Scientist: The target is the DUF2769 domain-containing protein from Methanobacterium, and the binder is a 69-residue minibinder.
Target sequence: MGKVDYTLENMLKCTCGKCPVQSYNACFKERTGKIQKMEAKGVDTVSLLEPEEFPWLYCATCKATCSNFSFEEECVCKDCDVWKENDLKENNPTKYYCRDGKAR
Starting binder, our first parent sequence: QSEEEIVERFRRRIDSIDLKKVSDRTLFKFIILVLILVPSDEDERLSLERLAEVIVEFKRVKREQAASQ

Computed backbone of the complex, before any changes:
């Protein structure tokens, strides 16, 4: 059982989707690029999306499945309401859940 | 297709959600797709705000369905 629940409410607040640690990653760009291409073709991307490829909310789920994330980039957890609301500044680890896995 | 067309099509899809039939999984997909597809920060914020309203109503509908069981 983790410290953060995987919920629609928390997903709405999650900032990992725009975090540079993830967003500059080639594997992640490939995954999002496929969806962007399908949308441009008029494909129903809601039907095609496999949300397990984009768990986001890593503090509630698990470490990312793409490798070679840019951990020299600054993690944006300190600006995230999910992080603040669940007191993760007192947690170990305090950030980089995409690398380390969910908050315990 | 233009950024405006993407945003408008996505807003129409959000507004067309049948709250009695939609699943949590599909709502997760909508959130993910806003983050992938909506290009401007302002349009992204507005789309997420709309989804937040939809999710509140979704939860209300689910409670009503459970209560009628």
């Amino acid at each position: 059982m983790g410290k953060v629940d995987y919920t629609l409410e928390n997903m709405l607040k999650c900032t990992c989707g725009k975090c540079p640690v993830q967003s500059y990653n080639a594997c992640f760009k490939e995954r999002t690029g496929k969806i962007q291409k399908m949308e441009a073709k008029g494909v129903d991307t809601v039907s095609l999306l496999e949300p397990e490829e984009f768990p986001w909310l890593y503090c509630a789920t698990c470490k990312a499945t793409c490798s070679n994330f840019s951990f020299e980039e600054e993690c944006v957890c300190k600006d995230c309401d999910v992080w603040k609301e669940n007191d993760l500044k007192e947690n170990n680890p305090t950030k980089y859940y995409c690398r380390d896995g969910k908050a315990r | 297709q233009s950024e405006e067309e993407i945003v408008e099509r996505f807003r129409r899809r959000i507004d067309s959600i049948d709250l009695k039939k939609v699943s949590d999984r599909t709502l997760f997909k909508f959130i993910i797709l806003v983050l992938i597809l909506v290009p401007s920060d302002e349009d992204e914020r507005l789309s997420l705000e709309r989804l937040a309203e939809v999710i509140v109503e979704f939860k209300r509908v689910k409670r009503e369905q459970a209560a009628s069981q």
The structures and the verdicts on binding are all computed, each verdict resting on a score for a modelled interface, and none has been measured.

The first variant is Ile55 to Val, on the binder's third helix. Ile55 sits against the target's Leu8 and Leu12. Relative to the parent sequence, would this swap be expected to raise or lower predicted binding?

Colleague: Neither; predicted binding stays about the same, and the parent sequence is kept. Val55 still meets Leu8 and Leu12. Probably a slightly smaller greasy side chain is enough here.

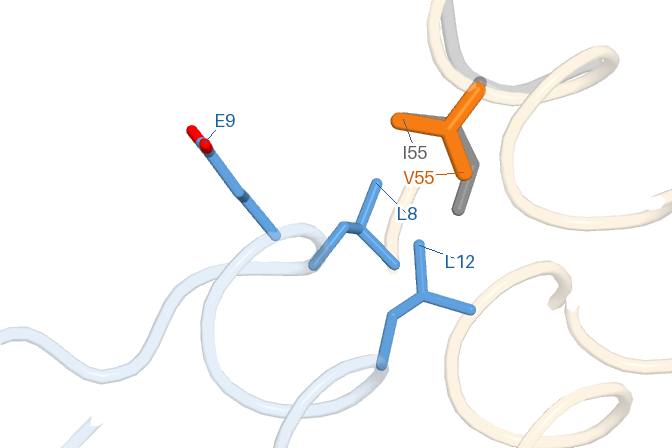
Binder Ile55 to Val, shown with target residues Leu8, Glu9 and Leu12; the old side chain is gray, the new one orange and the target blue. Throughout, dashed lines are the polar contacts of just the one model drawn; the text counts only contacts that most of the models share.

Scientist: Next is Lys29 to Gln, on the second helix. The lysine side chain hydrogen-bonds to the target backbone at Val46 and Leu49, and lies against Val46, Leu49 and Pro51. Would you expect the swap to destabilise the complex?

Colleague: Yes, the complex is predicted to be strongly destabilised, so the parent sequence stays. The model gives no reliable placement for Gln29, so its contacts can't be read. The likely problem is a shorter side chain without the positive charge.

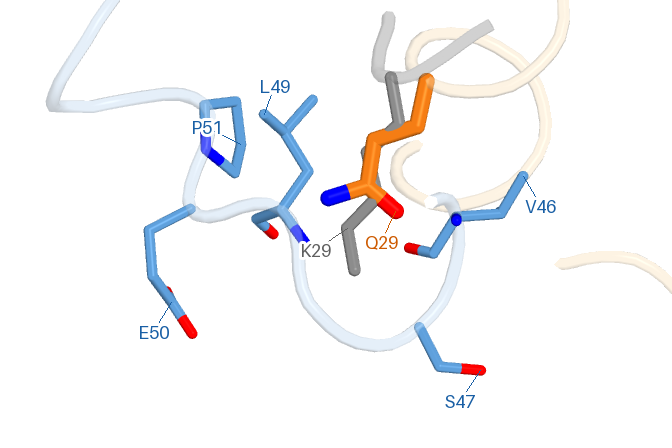
Binder Lys29 to Gln, laid onto the parent's pose, with target residues Val46, Ser47, Leu49, Glu50 and Pro51.

Scientist: Now Arg9 to Phe, on the first helix. Arg9 forms a salt bridge with the target's Glu39 and also hydrogen-bonds to that residue's backbone. Tell me plainly whether this helps or harms predicted binding.

Colleague: It harms it, by a large margin, and the variant is dropped. Phe9 has no trustworthy modelled position. Phenylalanine can't pair with an acid, which plausibly explains the loss.

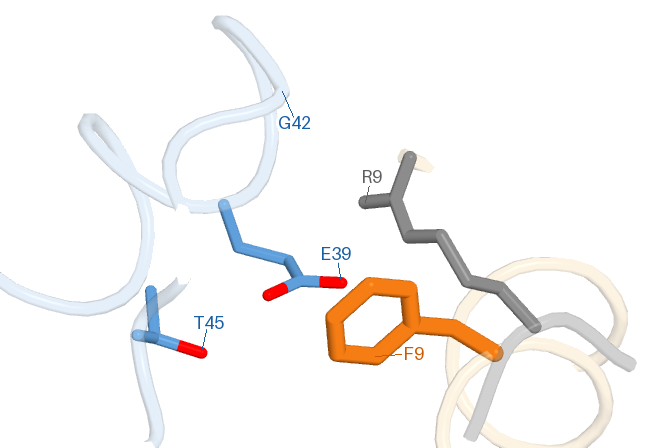
Binder Arg9 to Phe, laid onto the parent's pose, with target residues Glu39, Gly42 and Thr45.

Scientist: This variant has two swaps, Ile32 to Met and Ile55 to Leu. Ile32, on helix two, touches the target's Met11, Leu49, Pro51, Phe54 and Trp56; Ile55 touches Leu8 and Leu12. Is the pair predicted to bind more strongly?

Colleague: No, it appears to bind far more weakly, and the parent sequence holds. Neither new side chain is placed reliably. All four residues are greasy, so polarity isn't the issue; a poorer fit of shape is possible, but the pair can't say which swap matters.

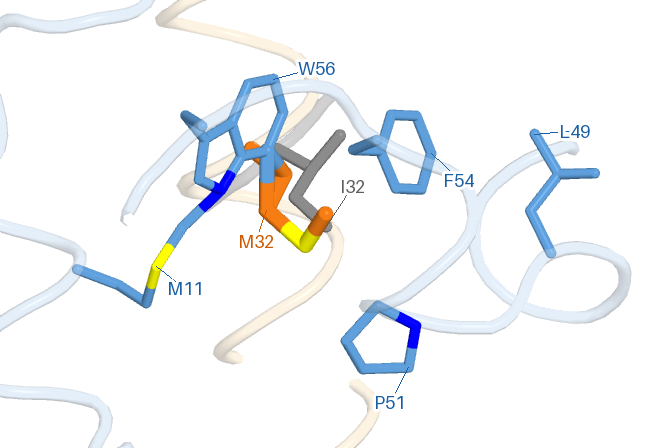
Binder Ile32 to Met, with target residues Met11, Leu49, Pro51, Phe54 and Trp56.

Scientist: Back to position 29, with Lys29 to Glu. The lysine's partners are as before: the backbone at Val46 and Leu49, and the surfaces of Val46, Leu49 and Pro51. We are deciding which designs to keep, so is this one predicted to bind worse than the parent sequence?

Colleague: Yes, much worse, so it isn't kept. The model can't settle Glu29 at the interface. The swap reverses the charge close to the target's own Glu50 and Glu52, so repulsion is a likely cause.

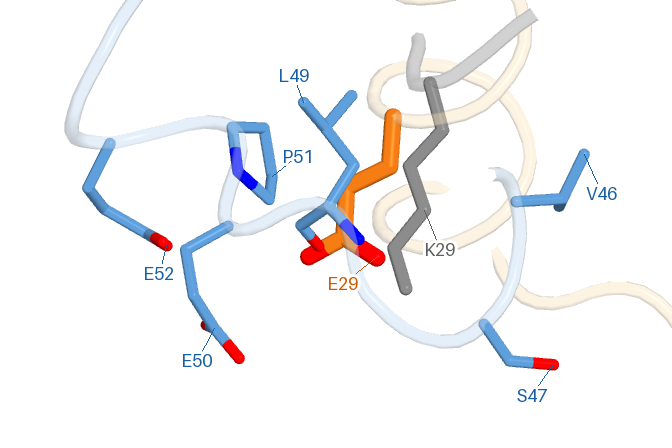
Binder Lys29 to Glu, laid onto the parent's pose, with target residues Val46, Ser47, Leu49, Glu50, Pro51 and Glu52.

Scientist: Another double variant: Gln1 to Ile, in the loop at the start of the chain, and Thr26 to Ser, on helix two. Gln1 only grazes the target's Ala40, and Thr26 only grazes Val46. Should predicted binding rise or fall?

Colleague: Fall, most likely, and by a lot; the parent sequence remains. No dependable contacts can be read for Ile1 or Ser26. The originals touch so little that the contacts don't explain the size of the drop, nor which swap causes it.

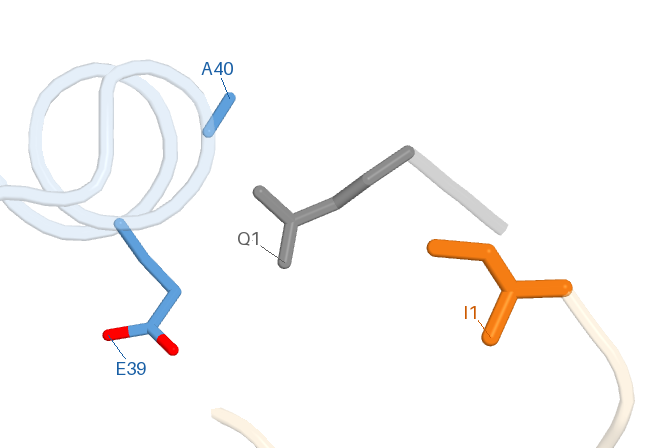
Binder Gln1 to Ile, laid onto the parent's pose, with target residues Glu39 and Ala40.

Scientist: Then Phe28 to Thr with Ile32 to Asp, both on helix two. Phe28 covers the target's Tyr6, Thr7, Leu8 and Met11; Ile32 meets Met11, Leu49, Pro51, Phe54 and Trp56. Would you expect this to destabilise the complex?

Colleague: Yes, severely, according to the prediction, and the variant is set aside. Neither Thr28 nor Asp32 gets a reliable position. Together the swaps take away an aromatic ring and put a charge among greasy residues, which probably costs binding, though their shares can't be separated.

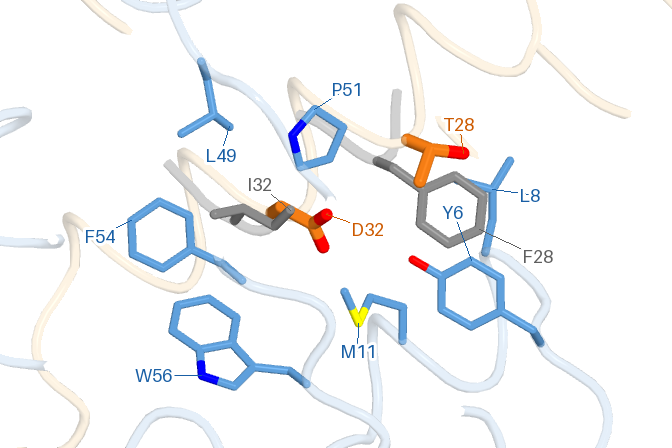
Binder Phe28 to Thr and Ile32 to Asp, laid onto the parent's pose, with target residues Tyr6, Leu8, Met11, Leu49, Pro51, Phe54 and Trp56.

Scientist: A small one now: Asp24 to Glu, near the start of helix two. Asp24 makes only slight contact with the target's Leu8. Does the swap help or harm predicted binding?

Colleague: It helps, and this variant becomes the new parent sequence. Glu24 now rests against Leu8. The charge is unchanged, so the longer side chain's extra reach is the likely reason.

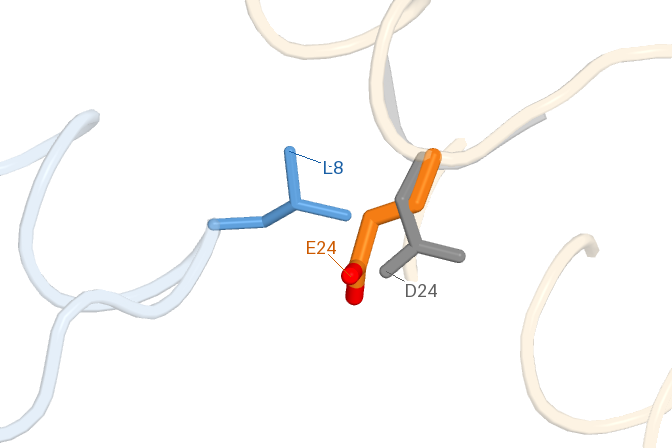
Binder Asp24 to Glu, with target residue Leu8.

Scientist: On that new parent, we try Lys29 to Arg. The lysine still bonds to the backbone at Val46 and Leu49 and touches Val46, Leu49 and Pro51. Is the variant predicted to bind more strongly?

Colleague: No, it appears comparable, so the parent sequence doesn't change. Arg29 keeps both backbone hydrogen bonds and its contacts with Leu49 and Pro51, but no longer lies against Val46. Arginine is also long and positively charged, which probably explains why it is tolerated where Gln and Glu were not.

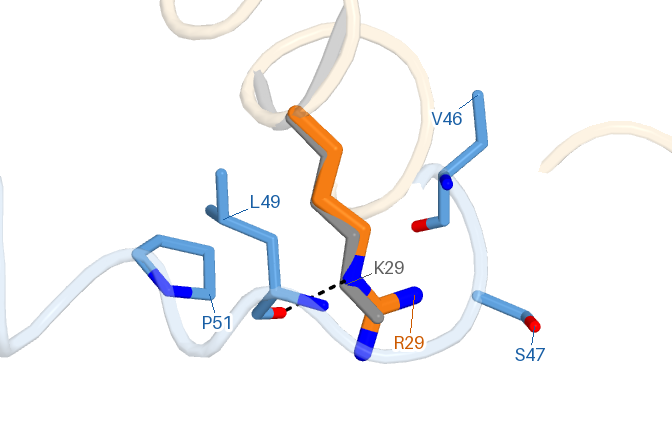
Binder Lys29 to Arg, with target residues Val46, Ser47, Leu49 and Pro51.

Scientist: Next, Leu27 to Arg on helix two and Leu48 to Lys on helix three. Leu27 touches the target's Leu8, and Leu48 touches Leu12. Should this pair be expected to bind worse than the parent sequence?

Colleague: Yes, far worse by prediction, and it goes no further. The model finds no settled arrangement for Arg27 or Lys48. Two positive charges replace greasy side chains that face leucines, a likely mismatch, but the swaps aren't tested apart.

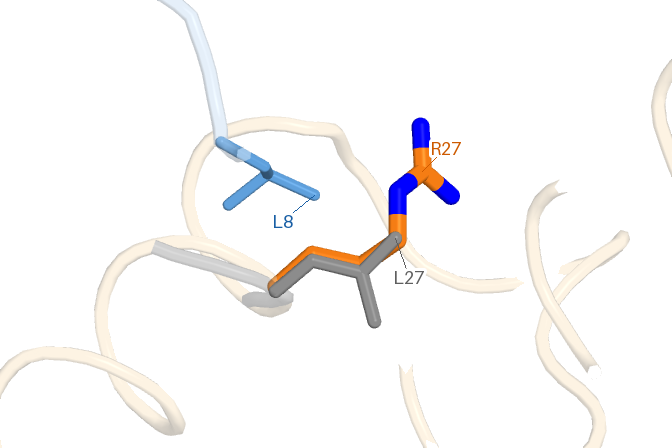
Binder Leu27 to Arg, with target residue Leu8.

Scientist: Here Phe28 to Tyr comes with Ile55 to Gly. Phe28 lies over Tyr6, Thr7, Leu8 and Met11 of the target, and Ile55 against Leu8 and Leu12. Would you expect predicted binding to go up or down?

Colleague: Down, most likely, and sharply; the parent sequence stays. Tyr28 keeps all four of the phenylalanine's contacts, while Gly55 has only a trace of contact with Leu8. Losing the side chain at 55 is the more visible change, but the added hydroxyl at 28 can't be cleared.

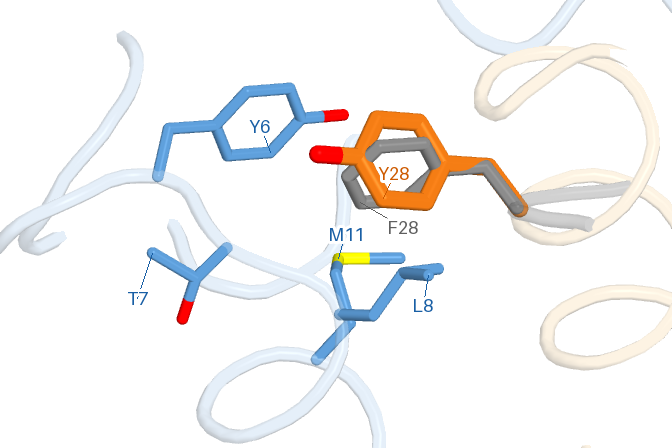
Binder Phe28 to Tyr, with target residues Tyr6, Thr7, Leu8 and Met11.

Scientist: On helix one, Arg13 to Phe. In the current parent, Arg13 forms a salt bridge with the target's Glu39 and a hydrogen bond with Thr45. Does the swap destabilise the complex?

Colleague: Yes, heavily, as modelled, so it is not carried forward. Phe13 has no dependable placement. As at position 9, an uncharged ring can't replace arginine's pairing with an acid, and that is the probable reason.

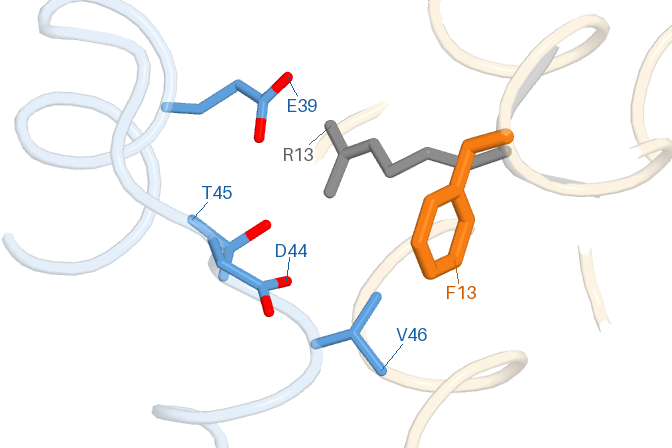
Binder Arg13 to Phe, laid onto the parent's pose, with target residues Glu39, Asp44, Thr45 and Val46.

Scientist: The same position again, Arg13 to Glu, now joined by Ile31 to Asp on helix two. Arg13 holds Glu39 and Thr45; Ile31 sits on the target's Met11 and Leu12. Help or harm?

Colleague: Harm, and a great deal of it, by prediction; the parent sequence is unchanged. Neither Glu13 nor Asp31 can be placed reliably. One acid would face Glu39 and the other a greasy patch, so both are suspect, and neither can be blamed alone.

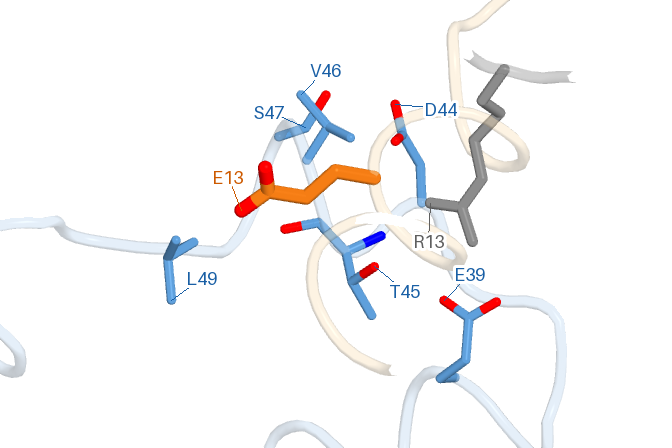
Binder Arg13 to Glu, laid onto the parent's pose, with target residues Glu39, Asp44, Thr45, Val46, Ser47 and Leu49.

Scientist: Asp41 to Val, at the start of helix three. Asp41 forms a salt bridge with the target's Lys18. Is the variant predicted to bind more strongly?

Colleague: No, it appears to bind more weakly, a plain loss rather than a collapse, and it isn't adopted. Val41 has no lasting contact with the target. Valine carries no charge to pair with Lys18, which likely accounts for the drop.

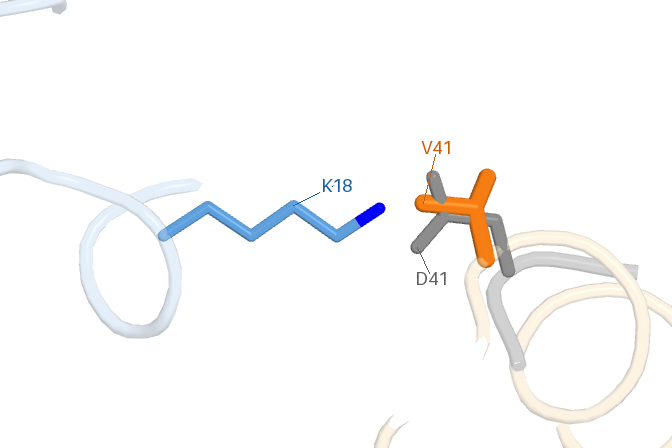
Binder Asp41 to Val, with target residue Lys18.

Scientist: Now Arg9 to Lys together with Ile55 to Val. Arg9 has its salt bridge and backbone hydrogen bond at Glu39; Ile55 touches Leu8 and Leu12. For choosing what to keep, is this pair predicted to be worse than the parent sequence?

Colleague: No, about the same, so the parent sequence stands. Lys9 keeps the salt bridge but loses the backbone hydrogen bond, and Val55 holds both leucines. Keeping the positive charge at 9 seems to be what counts, since Phe there did badly.

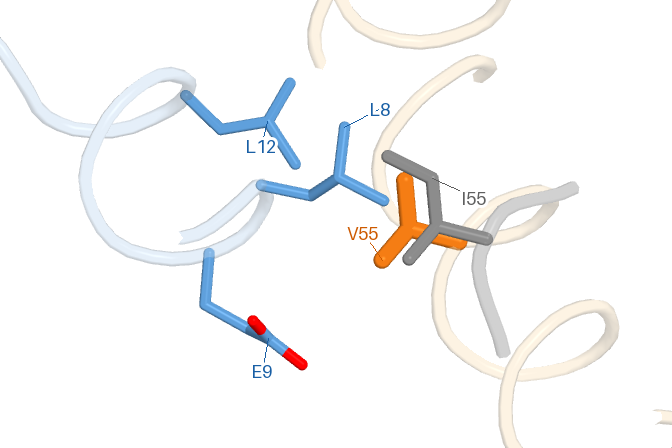
Binder Ile55 to Val, with target residues Leu8, Glu9 and Leu12.

Scientist: Lys29 to Arg returns, this time with Lys59 to His on helix three. Lys29 has its familiar contacts at Val46, Leu49 and Pro51, and Lys59 forms a salt bridge with the target's Glu9. Is the pair expected to strengthen or weaken predicted binding?

Colleague: Strengthen it, most likely, and it becomes the parent sequence. Arg29 again bonds to the backbone at Val46 and Leu49, while His59 makes no steady contact. The contacts don't explain the gain. Arg29 alone made no clear difference, so His59 seems to be needed for it, alone or in combination, but it isn't tested by itself.

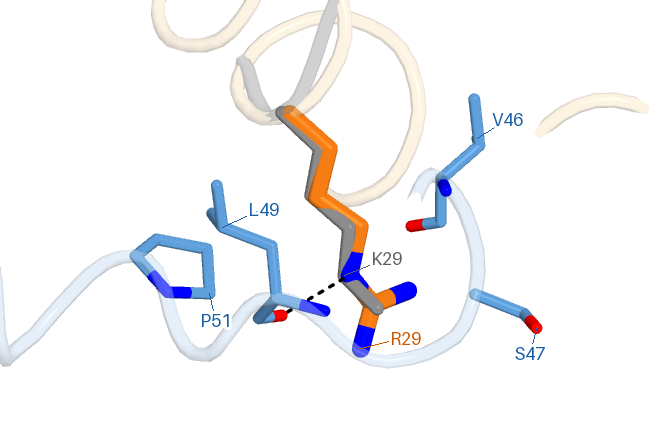
Binder Lys29 to Arg, with target residues Val46, Ser47, Leu49 and Pro51.

Scientist: So which design comes out best overall?

Colleague: That last one, carrying Asp24 to Glu, Lys29 to Arg and Lys59 to His. It is predicted to bind better than the starting design.
Final binder sequence: QSEEEIVERFRRRIDSIDLKKVSERTLFRFIILVLILVPSDEDERLSLERLAEVIVEFHRVKREQAASQ

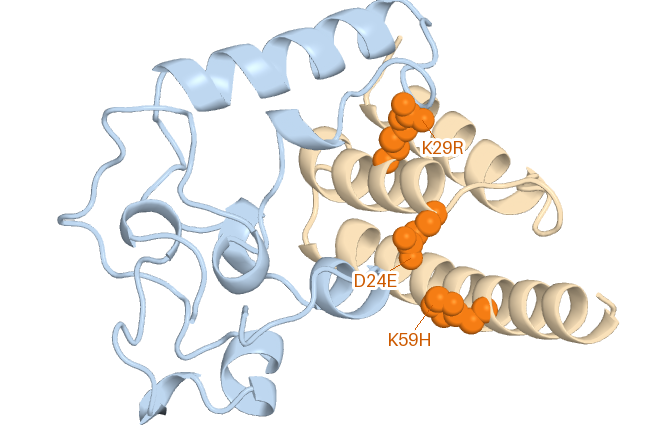
The whole final complex, with the target pale blue, the binder pale orange and the side chains that differ from the start as orange spheres.

Scientist: What does this target want from a binder?

Colleague: The predictions favor a greasy second helix, with Leu27, Phe28, Ile31 and Ile32 against the target's Leu8, Met11, Leu12, Phe54 and Trp56. Avoid charges there, though every swap at those positions came in a pair, so the evidence is shared. Position 55 accepts Ile or Val; Leu and Gly appeared only in failing pairs.

Around that core, charge matters. Position 29 wants a long, positive side chain, Lys or Arg, and not Gln or Glu. Position 9 wants Arg or Lys facing Glu39, and position 13 favors Arg near Glu39 and Asp44; Phe fails at both. Position 41 favors Asp opposite Lys18, and position 24 favors Glu over Asp, for its contact with Leu8.

Finally, a salt bridge isn't always worth protecting: the best design gives up the one between Lys59 and Glu9, for reasons the contacts leave open.